Target, the transcription antitermination protein NusB from Mycoplasma: METSSSAIWKRRVSVVQVIYSELITDQDFSKIDLSDQRDNWIDFENKIFDNYLNNKHKYISLVESYLKSNWSLERLNTLCASILLEAISEFYVFKTPVKVLITESVKTAKNYCDENEYRIVNRVLEDFLKNEAVNT

Starting design, a 78-residue minibinder: DEAYLNLIVLITIYIFENYGDSEEFKEARRGKSGISELVSILKNMSDEQLEELIKEVGEDNGVDEEDVREVVKELLSQ

Folding the sequences together gives this model.
Amino acid sequence: METSSSAIWKRRVSVVQVIYSELITDQDFSKIDLSDQRDNWIDFENKIFDNYLNNKHKYISLVESYLKSNWSLERLNTLCASILLEAISEFYVFKTPVKVLITESVKTAKNYCDENEYRIVNRVLEDFLKNEAVNT
Amino acid sequence: DEAYLNLIVLITIYIFENYGDSEEFKEARRGKSGISELVSILKNMSDEQLEELIKEVGEDNGVDEEDVREVVKELLSQ
Repeated sequence: METSSSAIWKRRVSVVQVIYSELITDQDFSKIDLSDQRDNWIDFENKIFDNYLNNKHKYISLVESYLKSNWSLERLNTLCASILLEAISEFYVFKTPVKVLITESVKTAKNYCDENEYRIVNRVLEDFLKNEAVNT
Repeated sequence: DEAYLNLIVLITIYIFENYGDSEEFKEARRGKSGISELVSILKNMSDEQLEELIKEVGEDNGVDEEDVREVVKELLSQ
């Protein structure tokens, strides 16, 4: 099965959707049966989401460290936060190339978020990946 | 409880898939966070859109349509 960039993008969006649902409900999805929501998921989505669940608070703190000092994750649009958390988790699971990760995550933000918000997604990911490429 | 949470998740995914990229739903979410985003979106939906949501979430996920309707009603009361 060949996976096109559009097909992979849609799989990332599917993970973003479930992260978004967790954030808006403020619940612990590691304890919830999500088999209906994950029915069409393959190894790609499952590993990204499971890694996110295992590292949620660490990744939230990481995102917050790249926001302005007067911003917390709660002030960022929840969907933008979800896009950032998916991207960070994907990077650690698969080492997706920096250019691909930024391009695909900004595409998601452009589709679902306002202009100010997708610029924030772009900036945070650029800074995160620049720092992590140096430190890894 | 878990059943209530699961229905909220299913409603949220439906909205994202069907309305997430529309300017109307971006506007409904502006300035809101958490569950308030979902509530605002639902309050901007027509009665016809809400009935379609209730029907499709029930059918697509094999859950009782009346359980979905109850969750929607409670969210709209926020």

The site centres on a target helix bearing Q17, Y20, S21, I24 and T25. On one side lie target F29 and the loop residues Q27, I32, D33 and Q37; on the other are T78, L79 and the stretch from N111 to D114. The binder lays helix 1 across the central helix and the loop, reaches target N111 and Y112 with helix 2, and meets target Y20, I24 and T78 with helix 3.

Nothing here has been measured: structures and binding effects alike are computed predictions. Each design is made from, and compared with, the best one so far, called the working design. All mutations are in the binder.

## Design 1: R30→K

With R30→K, predicted affinity is about the same, and the mutation is not kept. This loop arginine forms a salt bridge with target D114, whereas lysine keeps the charge but hardly reaches the aspartate. A close ion pair seems dispensable here, at least while the position stays positive.

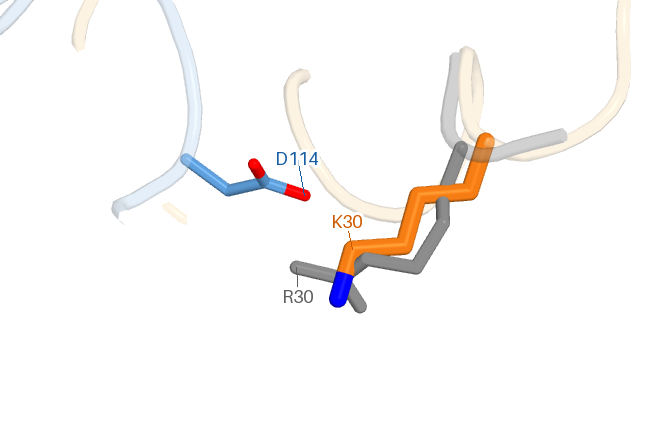
Binder R30→K beside target D114, with the old side chain in gray, the new one in orange and the target in blue. Throughout, dashed lines are the polar contacts of just the one model drawn; the description keeps to bonds found in a majority of the models.

## Design 2: V9→P, D21→V, I35→L

Together, V9→P, D21→V and I35→L are predicted to impair binding and are dropped. In helix 1, P9 keeps target F29 but trades S21 and Q37 for T25. Loop residue V21 still rests on target Y112, while L35 in helix 3 loses the backbone hydrogen bond to target I24. Proline may distort helix 1, since binder E2 also releases target I32 and D33, but its share of the loss is not isolated.

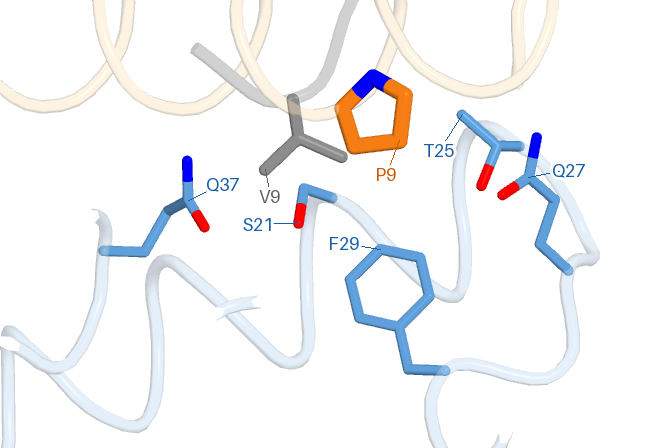
Binder V9→P among target S21, T25, Q27, F29 and Q37.

## Design 3: G20→V, K26→V, S33→N

The design carrying G20→V, K26→V and S33→N ranks worse and is set aside. K26 in helix 2 lies against target Y112 and hydrogen-bonds to the N111 backbone; the short, nonpolar valine does neither. In the loops, V20 only grazes target N111, and N33 gains a hydrogen bond to target T78 as binder E37 loses its bond to that residue's backbone. The losses plausibly outweigh the gain.

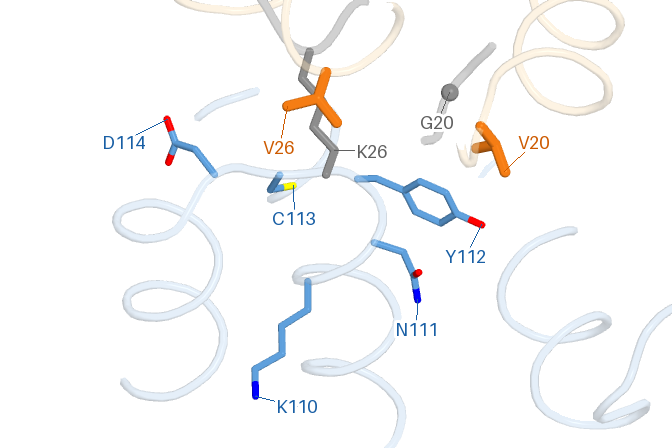
Binder K26→V and G20→V near target N111, Y112 and C113.

## Design 4: D21→E, K26→A, E37→Q

Predicted affinity falls sharply with D21→E, K26→A and E37→Q, so none is kept. The original residues engage both the target's N111–Y112 patch and its Y20 and T78. The mutant cannot be placed reliably on the target, leaving no new contacts to read. Weakening both regions at once is a possible cause.

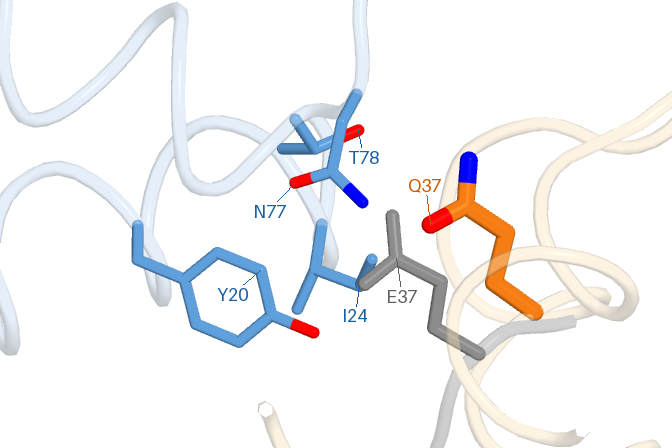
Binder E37→Q with target Y20, I24, N77 and T78.

## Design 5: L5→T, R30→N, E37→W

The predicted effect of L5→T, R30→N and E37→W is strongly negative, and the working design stands. Again the binding geometry is uncertain. Threonine offers less nonpolar surface to target T25, Q27 and I32, asparagine has no charge for target D114, and tryptophan puts a bulky ring where a carboxylate bonds to target Y20 and T78. Any of these could contribute.

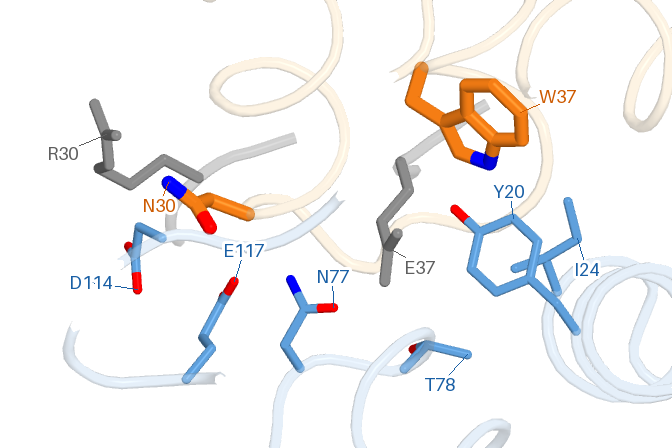
Binder E37→W and R30→N with target Y20, I24, T78 and D114.

## Design 6: E37→L

On its own, E37→L is expected to reduce affinity and is discarded. From helix 3, the glutamate hydrogen-bonds to target Y20 and T78; leucine cannot, and only brushes Y20. Binder I35 also loses its backbone bond to target I24. These target hydroxyls appear to favor a hydrogen-bond acceptor, which may also help seat helix 3.

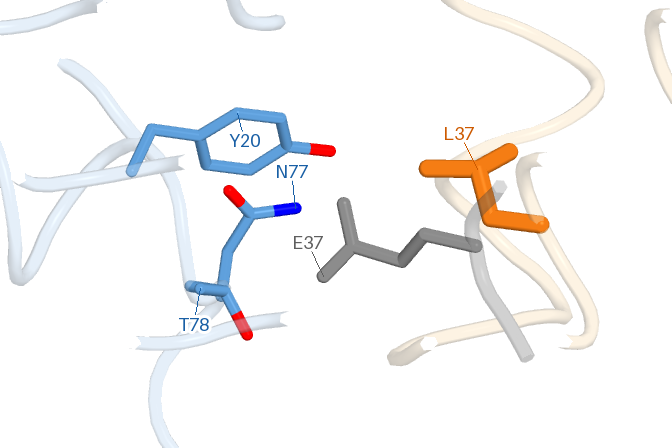
Binder E37→L beside target Y20, N77 and T78.

## Design 7: N6→Q, I13→L, D21→M

Predicted affinity rises sharply with N6→Q, I13→L and D21→M, and this becomes the working design. In helix 1, the longer Q6 turns glancing contact into a hydrogen bond with the target D33 backbone, while its own backbone bonds to target Q37. L13 settles against target Q17 and Q37, where isoleucine only skims Q17. M21 covers target N111 as well as Y112 with a flexible, uncharged chain. Better reach and fit probably explain the gain, though no single mutation can be credited.

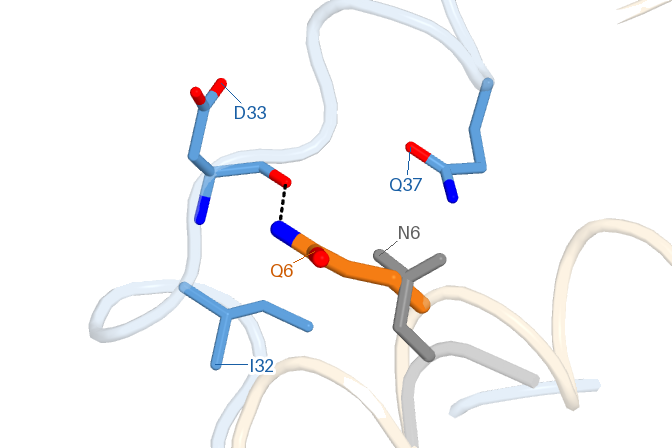
Binder N6→Q with target I32, D33 and Q37.

## Design 8: L10→P

L10→P ranks worse, so leucine stays. L10 leans on target Q37, which proline scarcely reaches. Binder E2 and Q6 also lose their bonds to the target D33 backbone, and E2 leaves target I32. Proline lacks the amide hydrogen that a helix needs, so it likely disturbs how the start of helix 1 meets the target loop.

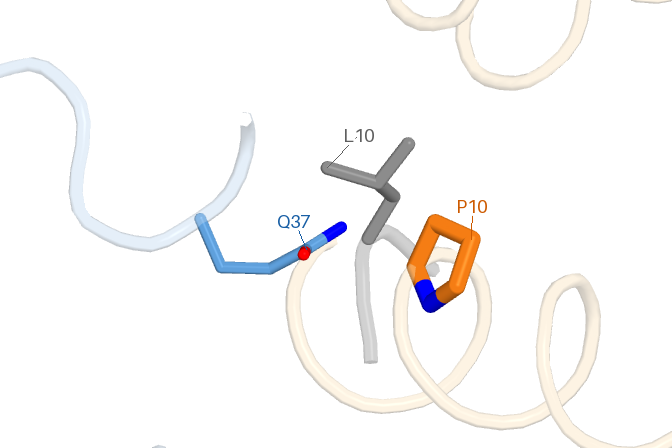
Binder L10→P beside target Q37.

## Design 9: L38→M

The predicted effect of L38→M is neutral, and the mutation is not carried forward. Both side chains sit against target I24 from helix 3. Nearby, binder T12 gains a hydrogen bond to target S21 as binder V9 loses contact with it. Either hydrophobic residue seems adequate.

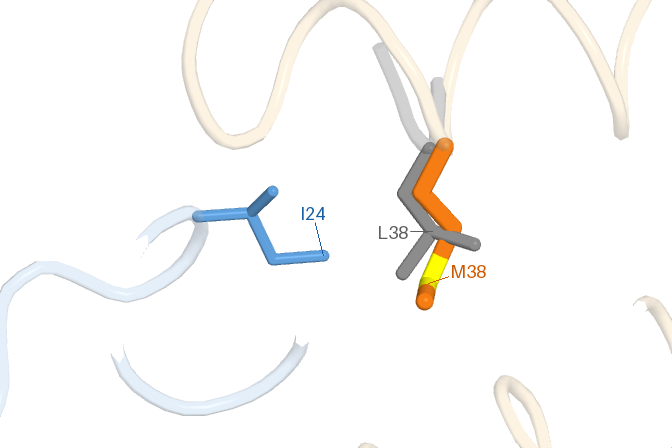
Binder L38→M beside target I24.

## Design 10: S46→T

S46→T ranks about level with the working design, which is retained. Neither residue makes lasting contact with the target from this loop. Binder I8 slips off target T25, apparently at little cost.

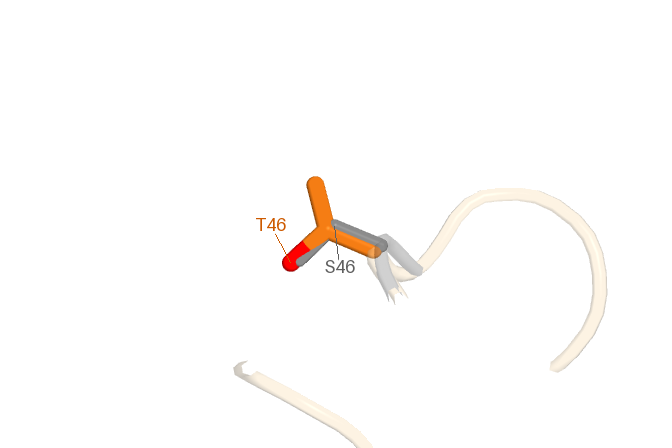
Binder S46→T, with no target residue near enough to draw.

## Design 11: L5→R

L5→R is predicted to impair binding and is not kept. In helix 1, leucine nestles among target T25, Q27 and I32, whereas arginine holds only Q27. Binder E2 loses target I32 and D33, and Q6 loses its backbone bond to target Q37. Despite new contacts elsewhere, a long, charged chain seems a poor match for this partly nonpolar niche.

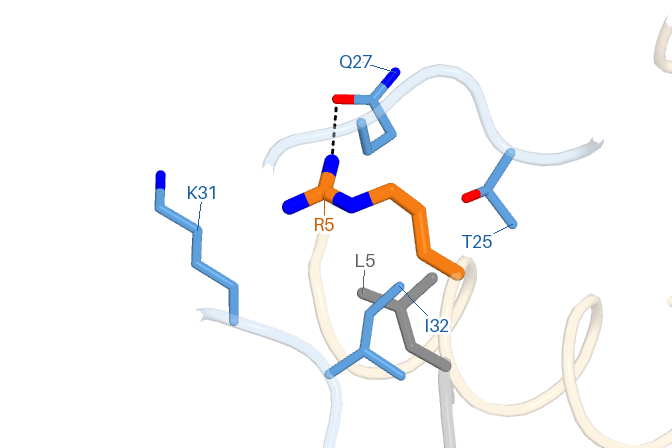
Binder L5→R among target T25, Q27, K31 and I32.

## Design 12: Q6→R

With Q6→R, predicted affinity falls, and glutamine stays. Arginine keeps the bond to the target D33 backbone and adds contact with target I32, but the bond to target Q37 disappears. Binder E2 also comes away from target I32 and D33, suggesting that the larger side chain crowds its neighbour off the loop.

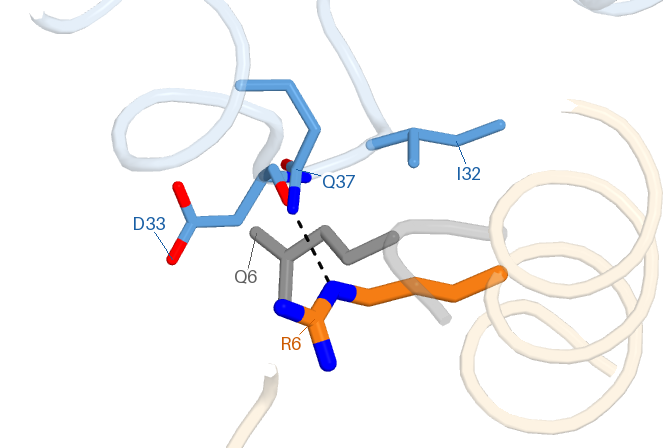
Binder Q6→R with target I32, D33 and Q37.

## Design 13: L13→Q, G34→R, N61→M

The combination of L13→Q, G34→R and N61→M is expected to reduce affinity and is dropped. Loop residue R34 gains salt bridges to target D26 and E74. However, Q13 keeps only target Q17, and both it and binder Q6 let go of target Q37. Position 61 in helix 4 loses only a faint contact with target D36. The cause is not isolated, but added salt bridges evidently do not guarantee a better design.

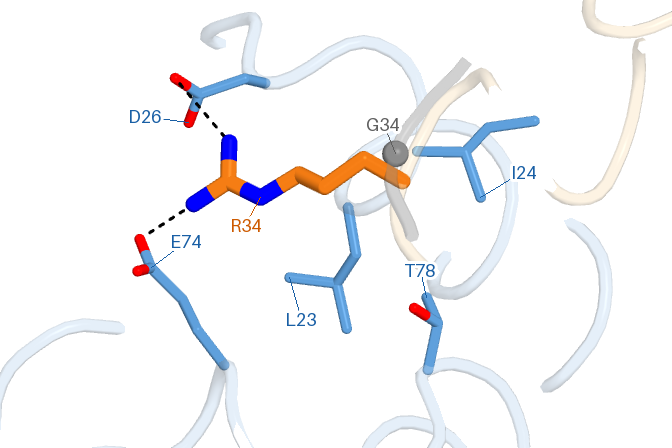
Binder G34→R near target I24, D26, E74 and T78.

## Design 14: L5→Y, M21→Y, I35→F

With L5→Y, M21→Y and I35→F, the design ranks far worse and is discarded. Y5 loses target I32, Y21 loses target N111, and F35 lacks the backbone bond to target I24. Contacts also rearrange along helix 1, with binder E2 moving from target I32 and D33 to K31. The aromatic rings may be too bulky or rigid for places that aliphatic chains fill, though their separate effects are unknown.

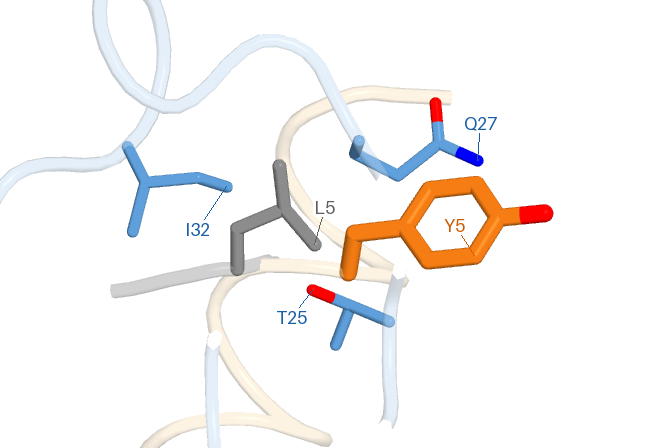
Binder L5→Y among target T25, Q27 and I32.

## Design 15: Q6→I, R30→K, E37→D

Q6→I, R30→K and E37→D leave predicted affinity essentially unchanged and are not adopted. I6 gives up the hydrogen bonds to target D33 and Q37, and K30 the salt bridge to target D114. The shorter D37 still bonds to target Y20, though not T78. New contacts from binder S33, G34 and I35 to target E74, T78 and I24, respectively, may compensate. The Q6 bonds thus look replaceable in this setting.

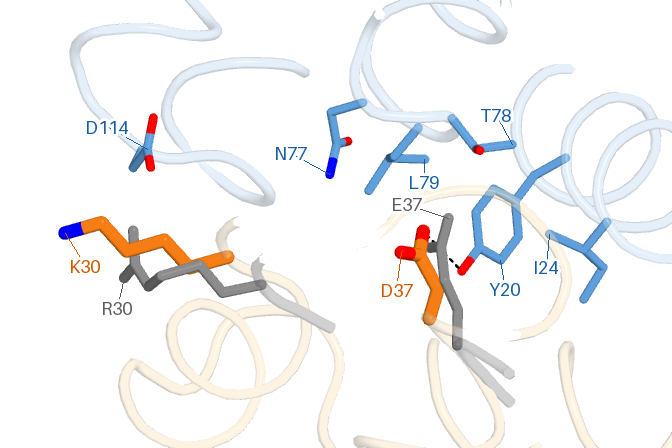
Binder E37→D and R30→K with target Y20, I24, T78 and D114.

## Design 16: T12→I

T12→I is predicted to improve binding and joins the working design. In helix 1, threonine rests on target Y20; isoleucine keeps that contact and extends to target S21. Replacing a hydroxyl with a larger nonpolar group probably covers the central helix more snugly. The gain comes even though binder I8 leaves target T25 and binder L38 leaves target I24.

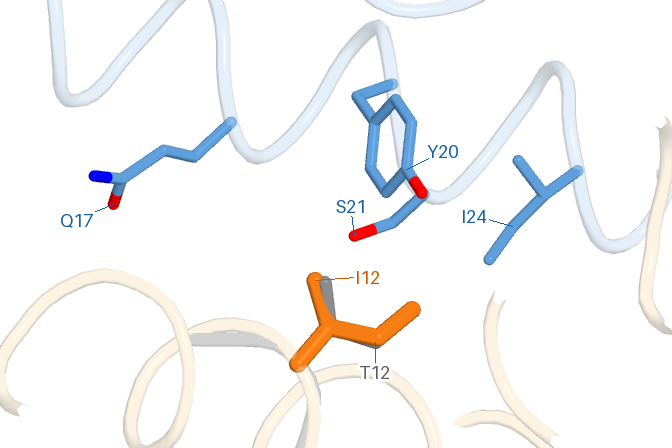
Binder T12→I with target Q17, Y20, S21 and I24.

## Design 17: D1→S, K32→E, D60→N

D1→S, K32→E and D60→N have little predicted effect, and the working design stands. They sit at the N-terminus, in a loop and in helix 4, with no persistent target contact before or after. That probably explains why their charges matter so little.

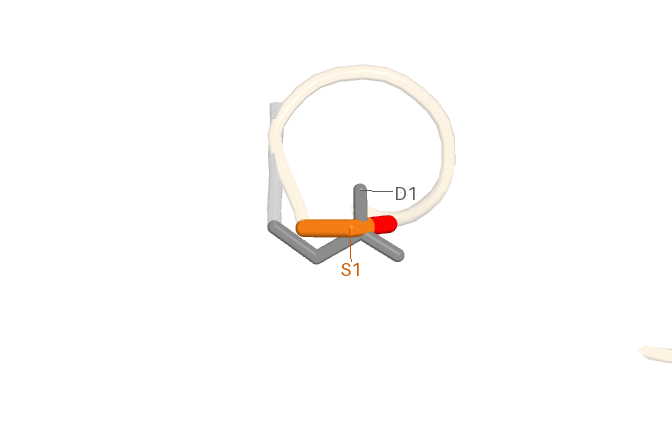
Binder D1→S, with no target residue within drawing range.

## Design 18: K32→E, S46→T, E70→K

The design with K32→E, S46→T and E70→K ranks about the same and is not kept. Neither the loop positions nor position 70 in helix 5 engages the target steadily in either form, so even charge reversals appear tolerated there.

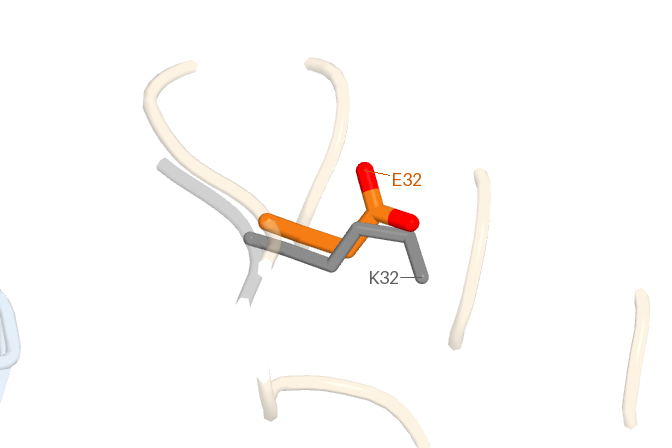
Binder K32→E, with no target residue close enough to show.

## The final design

The best overall is design 16: DEAYLQLIVLIILYIFENYGMSEEFKEARRGKSGISELVSILKNMSDEQLEELIKEVGEDNGVDEEDVREVVKELLSQ

It carries N6→Q, T12→I, I13→L and D21→M, ranks far better than the start, and has a confidently predicted interface.

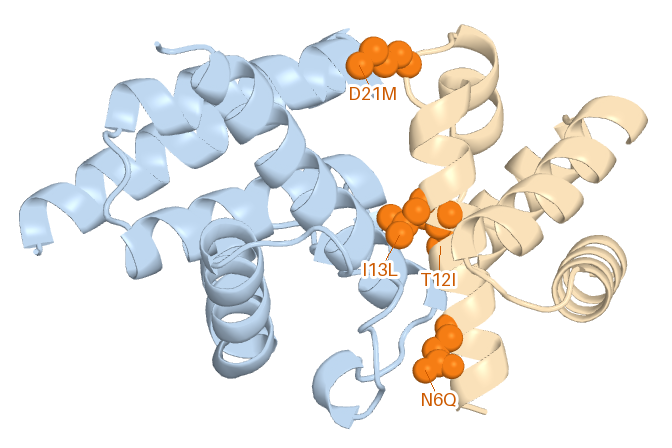
The final complex, with the target in pale blue, the binder in pale orange and the side chains that differ from the start as orange spheres.

## What this target wants

The predictions favor an unbroken helix 1 with an aliphatic face: L5 among target T25, Q27 and I32, V9 on target S21, F29 and Q37, I12 on target Y20 and S21, and L10 and L13 on target Q37. Binder F16 extends this face to target L79 and Y112, while E2 and Q6 hydrogen-bond to the target loop. I12 is supported individually; Q6, L13 and M21 are supported only as a set.

Beyond that helix, they favor a carboxylate at binder position 37 facing target Y20, and I35 with its backbone bond to target I24. Long, flexible side chains such as binder M21 and K26 appear to suit target N111 and Y112, although the evidence at positions 21, 26 and 35 comes from combined mutations. Binder position 30 tolerates lysine, and position 38 methionine.

The predictions disfavor proline in helix 1, arginine at binder position 5 or 6, a nonpolar residue at 37, and aromatic rings introduced together at 5, 21 and 35. The charge changes tried away from the interface offer no predicted gain.